Designing a minibinder against a glyoxalase/bleomycin resistance protein/dioxygenase

Target sequence: MVKKVDHIGIAVSNLDDALEFYEKVLGMSLQGIEIVEEQKVKVAFLPIGDTEIELLESTDKEGPIAKFIEKKGEGIQHIAYRVDDIEKALEEMRQKGIRLIDEKPRYGAGGAKIAFLHPKSTKGVLVELCQRD

Starting binder sequence: NDPGMTPLEQARALIREMSAELEEKKRRYREENRGRMSPEEIEEEVDYFEQAMIAAARFLLSQAQ

Folding the sequences together gives this model.
């Protein structure tokens, strides 16, 4: 089923402050920063080994990350697990009674596929499944 | 003229399309569940849709890195 942790997204109130911890205290390296205007989020990408940490800062006090922090505080926003066959994994989840956010995978570039499980079935964590080529 | 898109341009185009689909999904979900679910329950589910879109958008951008 799942093979490894692919990446972890972390909601933070202040990206520069969080980067000071991840870069200077933990010794990680910032790969890049991107803004997603549609989702009102700034994302910092910090690869580590075969995994990636992503820091998520809201660019707007009413954006989804700001809402997340207001409700739950700073912390893990989602965890992604890598699978070999996402359609098979989703069917197994469905048969086990796991609530899905996505009925079918979303498709990325290069044939990659992702889908999300509902936090009511995952002990409160937004769980992503991802298939890479 | 080169008609191809860079990986980043492709990722951003997909994000725009998925964001538009998200807004329609939110609108439809609110309409279909009015009267059946409380406003608070409806917005909780809409919030999950929004949180998933954040994760999808950063996935697409990570691929374009």
């Amino acid at each position: 089923m799942v093979k490894k942790v692919d990446h972890i997204g972390i909601a933070v109130s202040n990206l520069d402050d969080a980067l000071e911890f991840y870069e200077k205290v933990l010794g990680m390296s910032l790969q890049g920063i991107e803004i997603v205007e549609e989702q009102k989020v700034k994302v910092a990408f910090l690869p580590i080994g075969d995994t990636e940490i992503e820091l998520l800062e809201s660019t707007d006090k009413e954006g989804p990350i700001a809402k997340f922090i207001e409700k739950k505080g700073e912390g893990i926003q989602h965890i992604a697990y890598r699978v070999d066959d996402i359609e098979k994994a989703l069917e197994e989840m469905r048969q086990k009674g796991i609530r899905l956010i996505d009925e079918k995978p979303r498709y990325g570039a290069g044939g990659a596929k992702i889908a999300f499980l509902h936090p009511k079935s995952t002990k409160g964590v937004l769980v992503e499944l991802c298939q890479r080529d | 003229n080169d008609p191809g898109m860079t990986p980043l341009e492709q990722a951003r185009a997909l994000i725009r399309e998925m964001s538009a689909e998200l807004e329609e999904k939110k609108r439809r979900y609110r309409e279909e569940n009015r009267g059946r679910m409380s406003p608070e329950e409806i917005e909780e589910e809409v919030d999950y849709f929004e949180q998933a879109m954040i994760a999808a958008a950063r996935f697409l951008l990570s691929q374009a890195q």

All structures and binding outcomes here are computed predictions, and none has been checked by experiment.

1. Is there any binding benefit from E44I, Y48L and A55S? None: they are a large predicted liability, so the starting design remains the template, the best design so far. All three sit on the binder's second helix. Ile44 loses a faint contact with target Lys120, and Leu48 rests on target His118 and Pro119 as the tyrosine did. Ser55 adds hydrogen bonds to target His78 and Glu128, while binder Arg58 loses contact with that histidine. Burying a hydroxyl may cost more than those bonds repay, but no single mutation can be blamed.

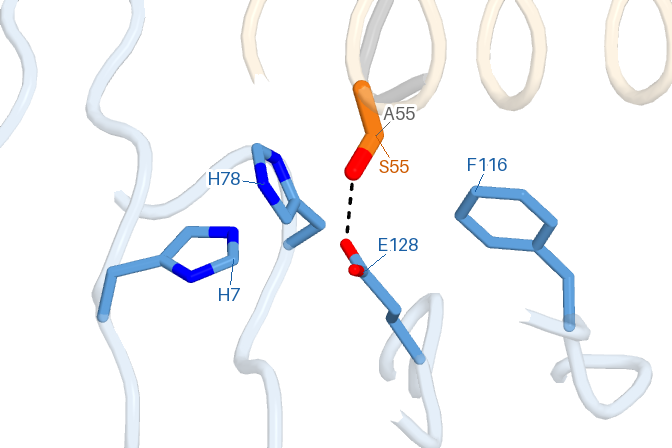
A55S is shown with the old side chain in gray, the new one in orange, and target His7, His78, Phe116 and Glu128 in blue. Each close-up shows one of several predicted models, with close polar atoms joined by dashes; the text counts only contacts that most of the models share.

2. How does E50Y change affinity for the target? It is predicted to lower it sharply, and the template stays. Glu50, on the binder's second helix, lies against target Pro64 and forms a salt bridge with target Lys67. With tyrosine there, the binder cannot be placed reliably, so the new contacts are unknown. Losing the charge pair is a plausible part of the cause.

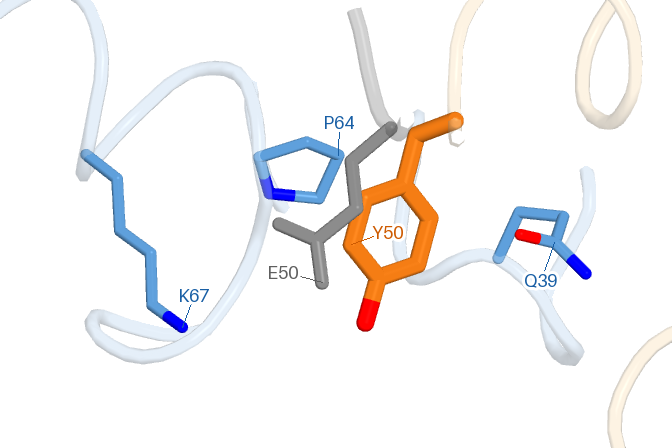
E50Y is shown with target Gln39, Pro64 and Lys67.

3. Should you expect R16E to boost binding? No, expect essentially no change, and the mutation is not kept. On the binder's first helix, Arg16 and Glu16 alike only graze target Glu38. The position seems too peripheral for even a charge reversal to matter.

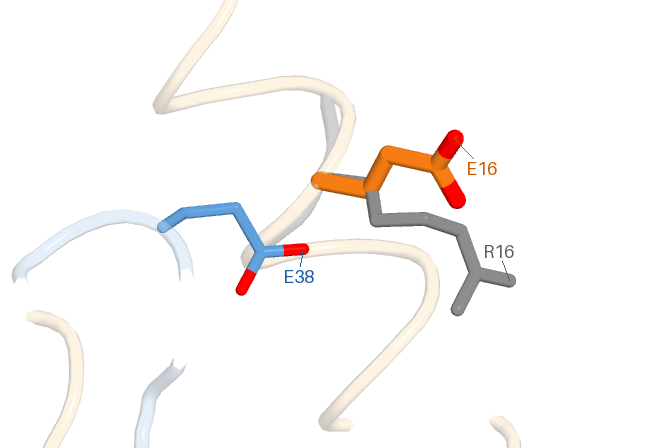
R16E is shown with target Glu38.

4. Does binding benefit from M18R, K25R and I54V? Yes, a benefit is predicted, and this design becomes the template. On the first helix, Arg18 trades methionine's contact with target Arg106 for a hydrogen bond to the backbone of target Tyr107. Where Lys25 only brushed target Ile101, Arg25 hydrogen bonds to its backbone and pairs with target Asp102, though it also nears the like charge of target Arg106. On the second helix, the smaller Val54 keeps the target's nonpolar Val41, Pro64 and Ile65, while contacts with its Gln39 and Leu56 drop out of this model. Any of the three mutations could supply the gain.

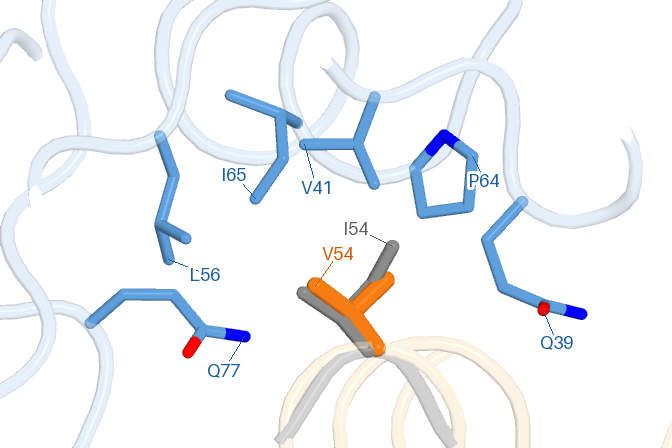
I54V is shown with target Gln39, Val41, Leu56, Pro64 and Ile65.

5. What do L8M, D47L and Q51L do to affinity? They are predicted to raise it, and all three join the template. Met8, on the first helix, just reaches target Glu34, where leucine had no lasting contact. Asp47 only skimmed target Lys67 and Lys71 in the previous template, whereas Leu47 settles against both and against target Pro64. Leu51 gives up glutamine's hydrogen bonds to the target's Pro64 backbone and Gln77, but nestles against those residues and target Phe68. A likely reading is that the proline, the aromatic ring and the lysine stems form a greasy surface suited to these second-helix leucines, though neither is tested alone.

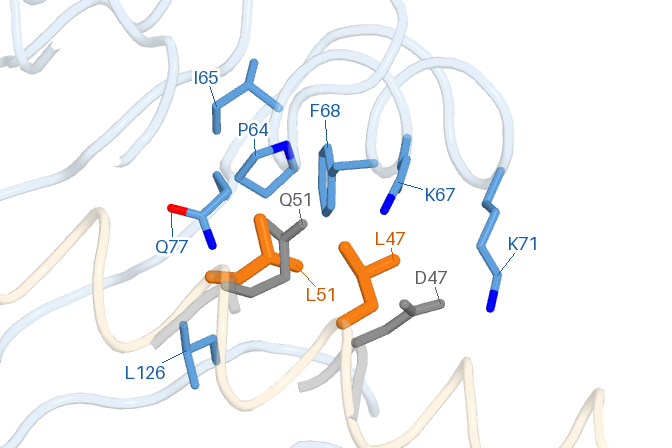
Q51L and D47L are shown with target Pro64, Lys67, Phe68, Lys71 and Gln77.

6. Should you expect tighter binding from L60Y? No, expect about the same, so the template keeps Leu60. Either side chain at this second-helix position lies against target Gly108. The added ring and hydroxyl find no new partner, which may be why they bring nothing.

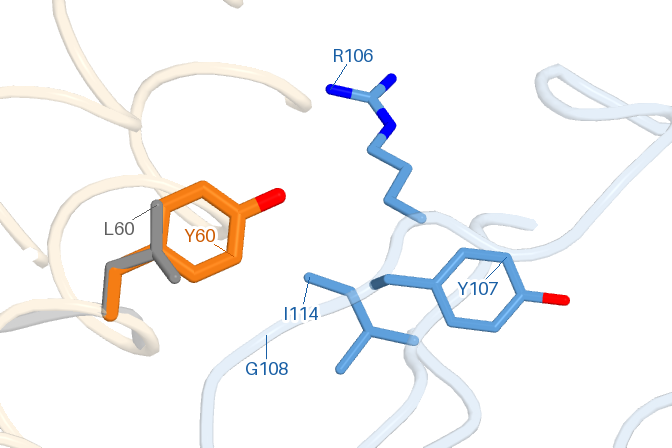
L60Y is shown with target Arg106, Tyr107, Gly108 and Ile114.

7. Is there any binding benefit from S19L, E44Q and A52F? None: the set is a predicted liability and is dropped. Leu19, on the first helix, still touches target Glu38 and Gln39 but lacks serine's hydrogen bond to the latter. Gln44 gains a hydrogen bond to target Lys71. On the second helix, Phe52 extends alanine's contact with target Phe116 to target Ile101 and Leu126, while binder Leu51 parts from target Gln77 and binder Phe59 from target His7. The ring may be nudging its helix out of place, although the lost serine bond could also count.

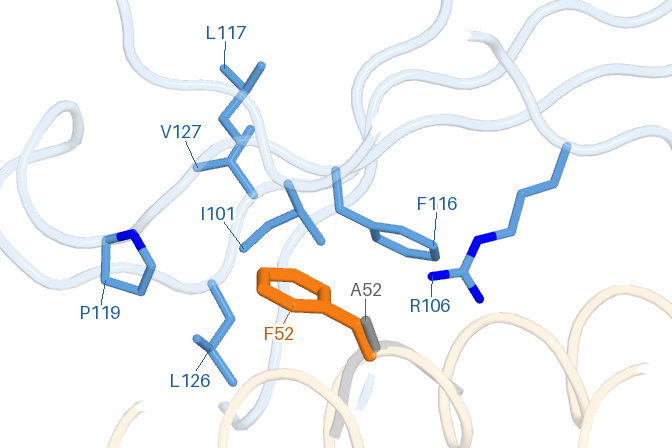
A52F is shown with target Ile101, Phe116, Pro119 and Leu126.

8. How do L22H, M53H and Q63Y change affinity? They lower predicted affinity considerably, and the template is unchanged. Both histidines meet target Gln39 much as their predecessors did, His22 faintly from the first helix and His53 more closely from the second. Near the binder's C-terminus, Gln63 hydrogen bonded to the backbone of target Ala109, whereas Tyr63 merely leans on that residue and target Gly110. Binder Ser62 also loses its bond to target Glu52. These polar losses may explain the decline, but the histidines cannot be cleared.

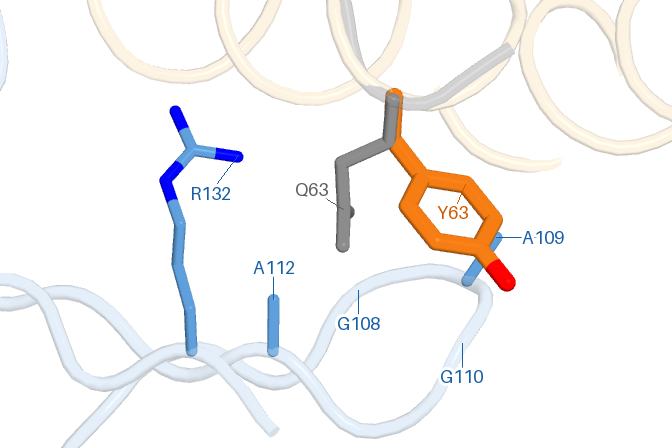
Q63Y is shown with target Gly108, Ala109 and Gly110.

9. Should you expect E44D, L51R and A55E to boost binding? No, expect a decline, so none is carried forward. Asp44 gains a salt bridge with target Lys71, and Arg51 bonds to the backbone of target Gln77 while putting a charge beside target Phe68, where leucine sat. Glu55 hydrogen bonds to target His7 and His78 but lands close to the target's acidic Glu54 and Glu128. Binder Ala56 and Phe59 also lose packing. Charge repulsion and crowding plausibly outweigh the new bonds.

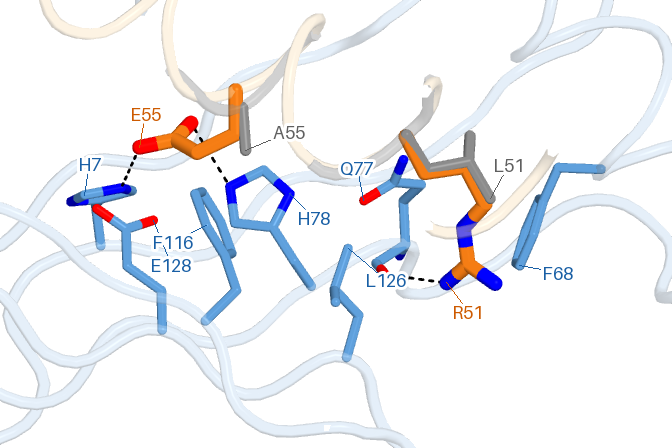
A55E and L51R are shown with target His7, Phe68, Gln77, His78 and Glu128.

10. Is there any binding benefit from R58A? Yes, a predicted one, and Ala58 enters the template. From the second helix, Arg58 formed salt bridges with target Glu52 and Glu54, hydrogen bonded to target His7, and pressed on the target's Val43, Phe45 and His78. Alanine makes only glancing contact with target Val43, Phe45 and Glu54. The contacts alone do not explain the gain. Perhaps stripping water from a long, charged side chain and fitting it into this pocket costs more than its bonds return.

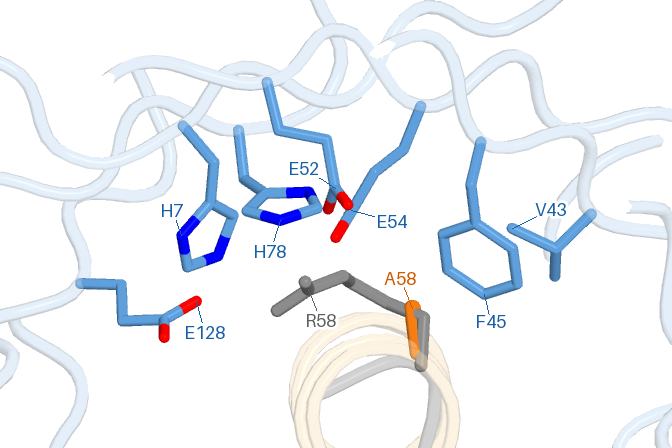
R58A is shown with target His7, Val43, Phe45, Glu52, Glu54 and His78.

11. How does affinity respond to M8Y, R12I and L61Y? It is predicted to fall, so the template stands. Tyr8 adds a hydrogen bond to target Glu34, and Tyr61, late in the second helix, adds target Val36 to leucine's contacts with target Glu34 and Phe45. On the first helix, however, Arg12 had a salt bridge to that glutamate and a hydrogen bond to the backbone of target Ile35, and Ile12 holds on to nothing. Losing this anchor is a likely cause, though it is not isolated.

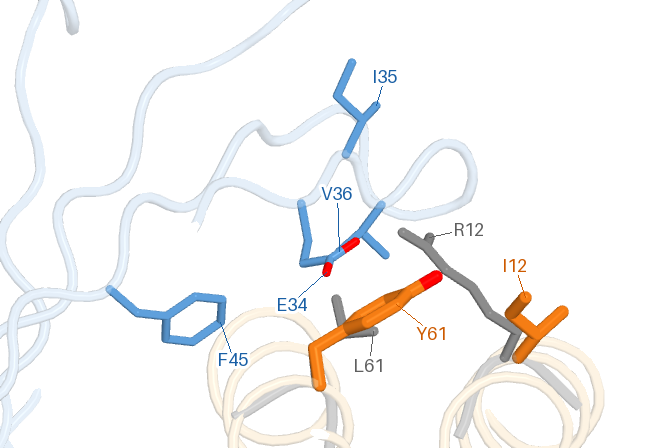
L61Y and R12I are shown with target Glu34, Ile35, Val36 and Phe45.

12. Should you expect a boost from R18N, E45S and E50L? No, expect a steep decline in binding, and the set is discarded. No dependable bound arrangement emerges, so only the old contacts can be read. Binder Arg18 bonded to the backbone of target Tyr107, Glu45 on the second helix engaged target Arg99 and His118, and Glu50 paired with target Lys67. As in trial 2, the complex becomes uncertain when Glu50 is replaced, though here the other losses may contribute.

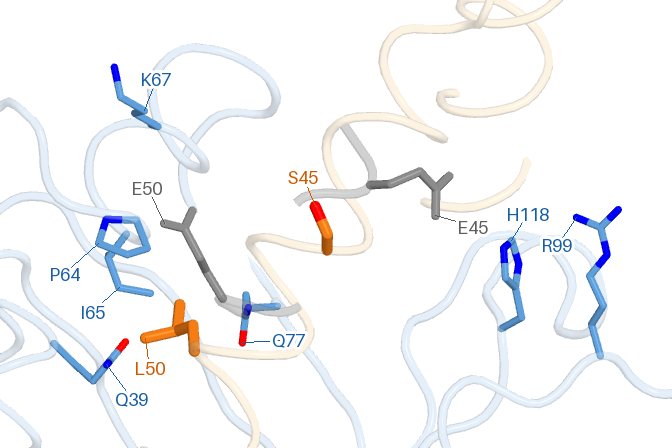
E50L and E45S are shown with target Pro64, Lys67, Arg99 and His118.

13. Do R12P, E45D and S62T bring any binding benefit? None: they are a predicted liability and stay out of the template. Pro12 forfeits arginine's hold on target Glu34 and Ile35, and proline tends to disturb a helix. Asp45 preserves the salt bridge to target Arg99 and the hydrogen bond to target His118, with less packing. Thr62, near the end of the second helix, remains against target Phe45 but loses serine's bond to target Glu52. The changes at binder positions 12 and 62 look the likelier causes.

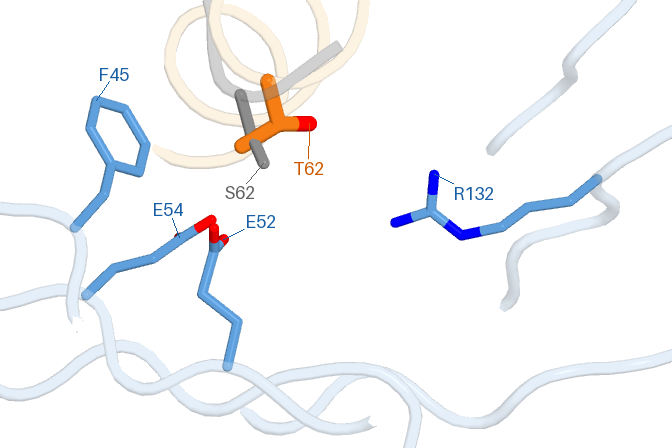
S62T is shown with target Phe45, Glu52, Glu54 and Arg132.

14. How does R25F change affinity for the target? It leaves predicted affinity about where it was, and the template retains Arg25. Phe25 makes no lasting contact, so the bonds to target Ile101 and Asp102 vanish, along with the possible repulsion from target Arg106. Binder Phe49 meanwhile gains contact with target Ile101. These effects may cancel, or Arg25 may have contributed little in trial 4.

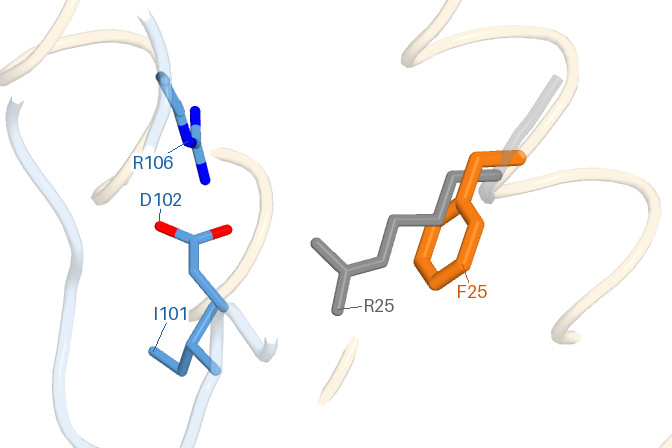
R25F is shown with target Ile101, Asp102 and Arg106.

15. Should you expect M8Y, E50T and L61R to strengthen binding? No, expect it to weaken, and the template stays. Tyr8 touches target Glu34 more lightly than methionine did, and Thr50 keeps target Pro64 but loses the salt bridge to target Lys67. Arg61 bonds to target Glu34 and the backbone of target Ile35, exactly the interactions that binder Arg12 now loses. The new arginine thus seems to displace an existing anchor, leaving nothing to offset the loss at position 50.

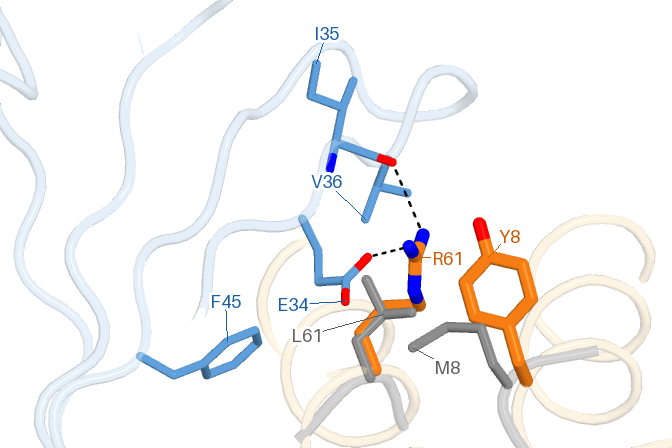
L61R and M8Y are shown with target Glu34, Ile35, Val36 and Phe45.

16. Is there any binding benefit from L22A? Neither benefit nor harm is predicted, and Leu22 remains in the template. The leucine scarcely reaches target Gln39, and alanine falls short of the target altogether. Binder Val54 also loses touch with that glutamine, which suggests that these contacts matter little.

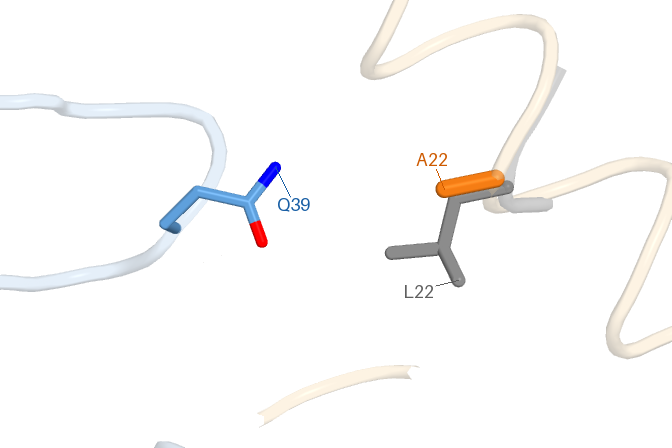
L22A is shown with target Gln39.

17. What do E50M, A52I and V54G do to affinity? They are predicted to lower it and are not adopted. Met50 still meets target Pro64 but cannot form the salt bridge with target Lys67. Ile52, like phenylalanine in trial 7, reaches target Ile101 and Leu126, while binder Ala56 comes away from target Phe116. Gly54 gives up valine's packing with the target's Val41, Leu56, Pro64 and Ile65 and may loosen the helix. Each mutation has a plausible cost, and their shares cannot be separated.

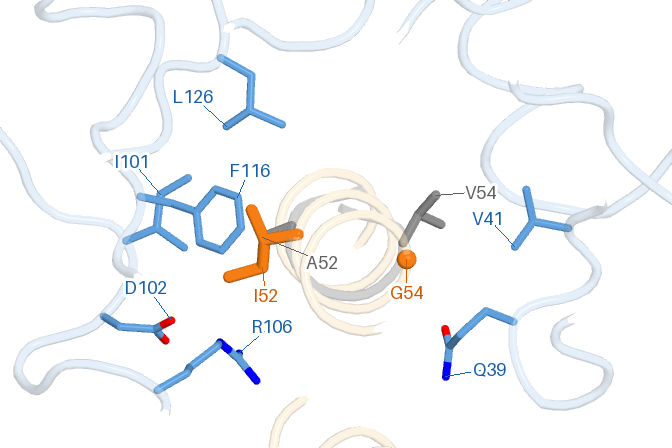
A52I and V54G are shown with target Gln39, Val41, Ile101, Phe116 and Leu126.

The best design overall is the template from trial 10, which carries L8M, M18R, K25R, D47L, Q51L, I54V and R58A. It is predicted to bind far better than the starting design, and its interface is modelled with confidence.

Final binder sequence: NDPGMTPMEQARALIRERSAELEERKRRYREENRGRMSPEEIEEEVLYFELAMVAAAAFLLSQAQ

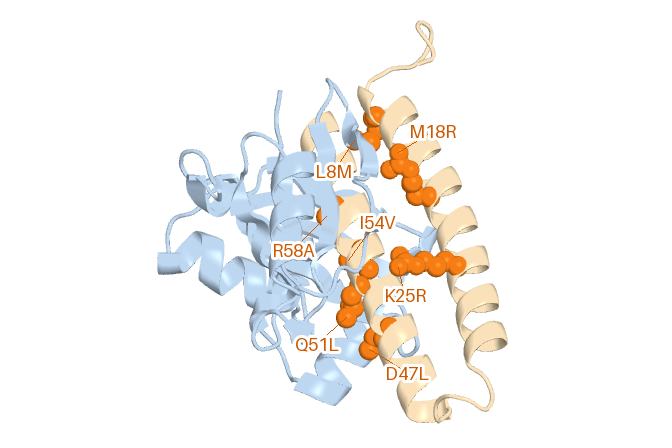
The whole final complex is shown with the target in pale blue, the binder in pale orange, and side chains that differ from the start as orange spheres.

The predictions favor a binder whose second helix presents a mostly nonpolar face. Leu47, Leu51 and Val54 cover the target patch around Pro64, Ile65 and Phe68, while Phe59 lies by target Ile114 and Leu61 by target Phe45. Small side chains are favored in the middle, with alanines at binder positions 52, 55 and 56 against target Phe116. The preference for alanine over arginine at 58 is the only gain traced to a single mutation.

Around that face, the favored designs keep polar anchors: binder Glu50 with target Lys67, Arg12 with target Glu34 and Ile35, Glu45 with target Arg99 and His118, Ser62 with target Glu52, and Gln63 with the backbone of target Ala109. Binder positions 16, 22, 25 and 60 are indifferent to the single mutations tried. The predictions argue against removing the anchors, adding bulk at 52, placing a polar or charged group at 55, using glycine at 54, or setting an arginine at 61 to compete with Arg12, although most of these warnings rest on mutations made in groups.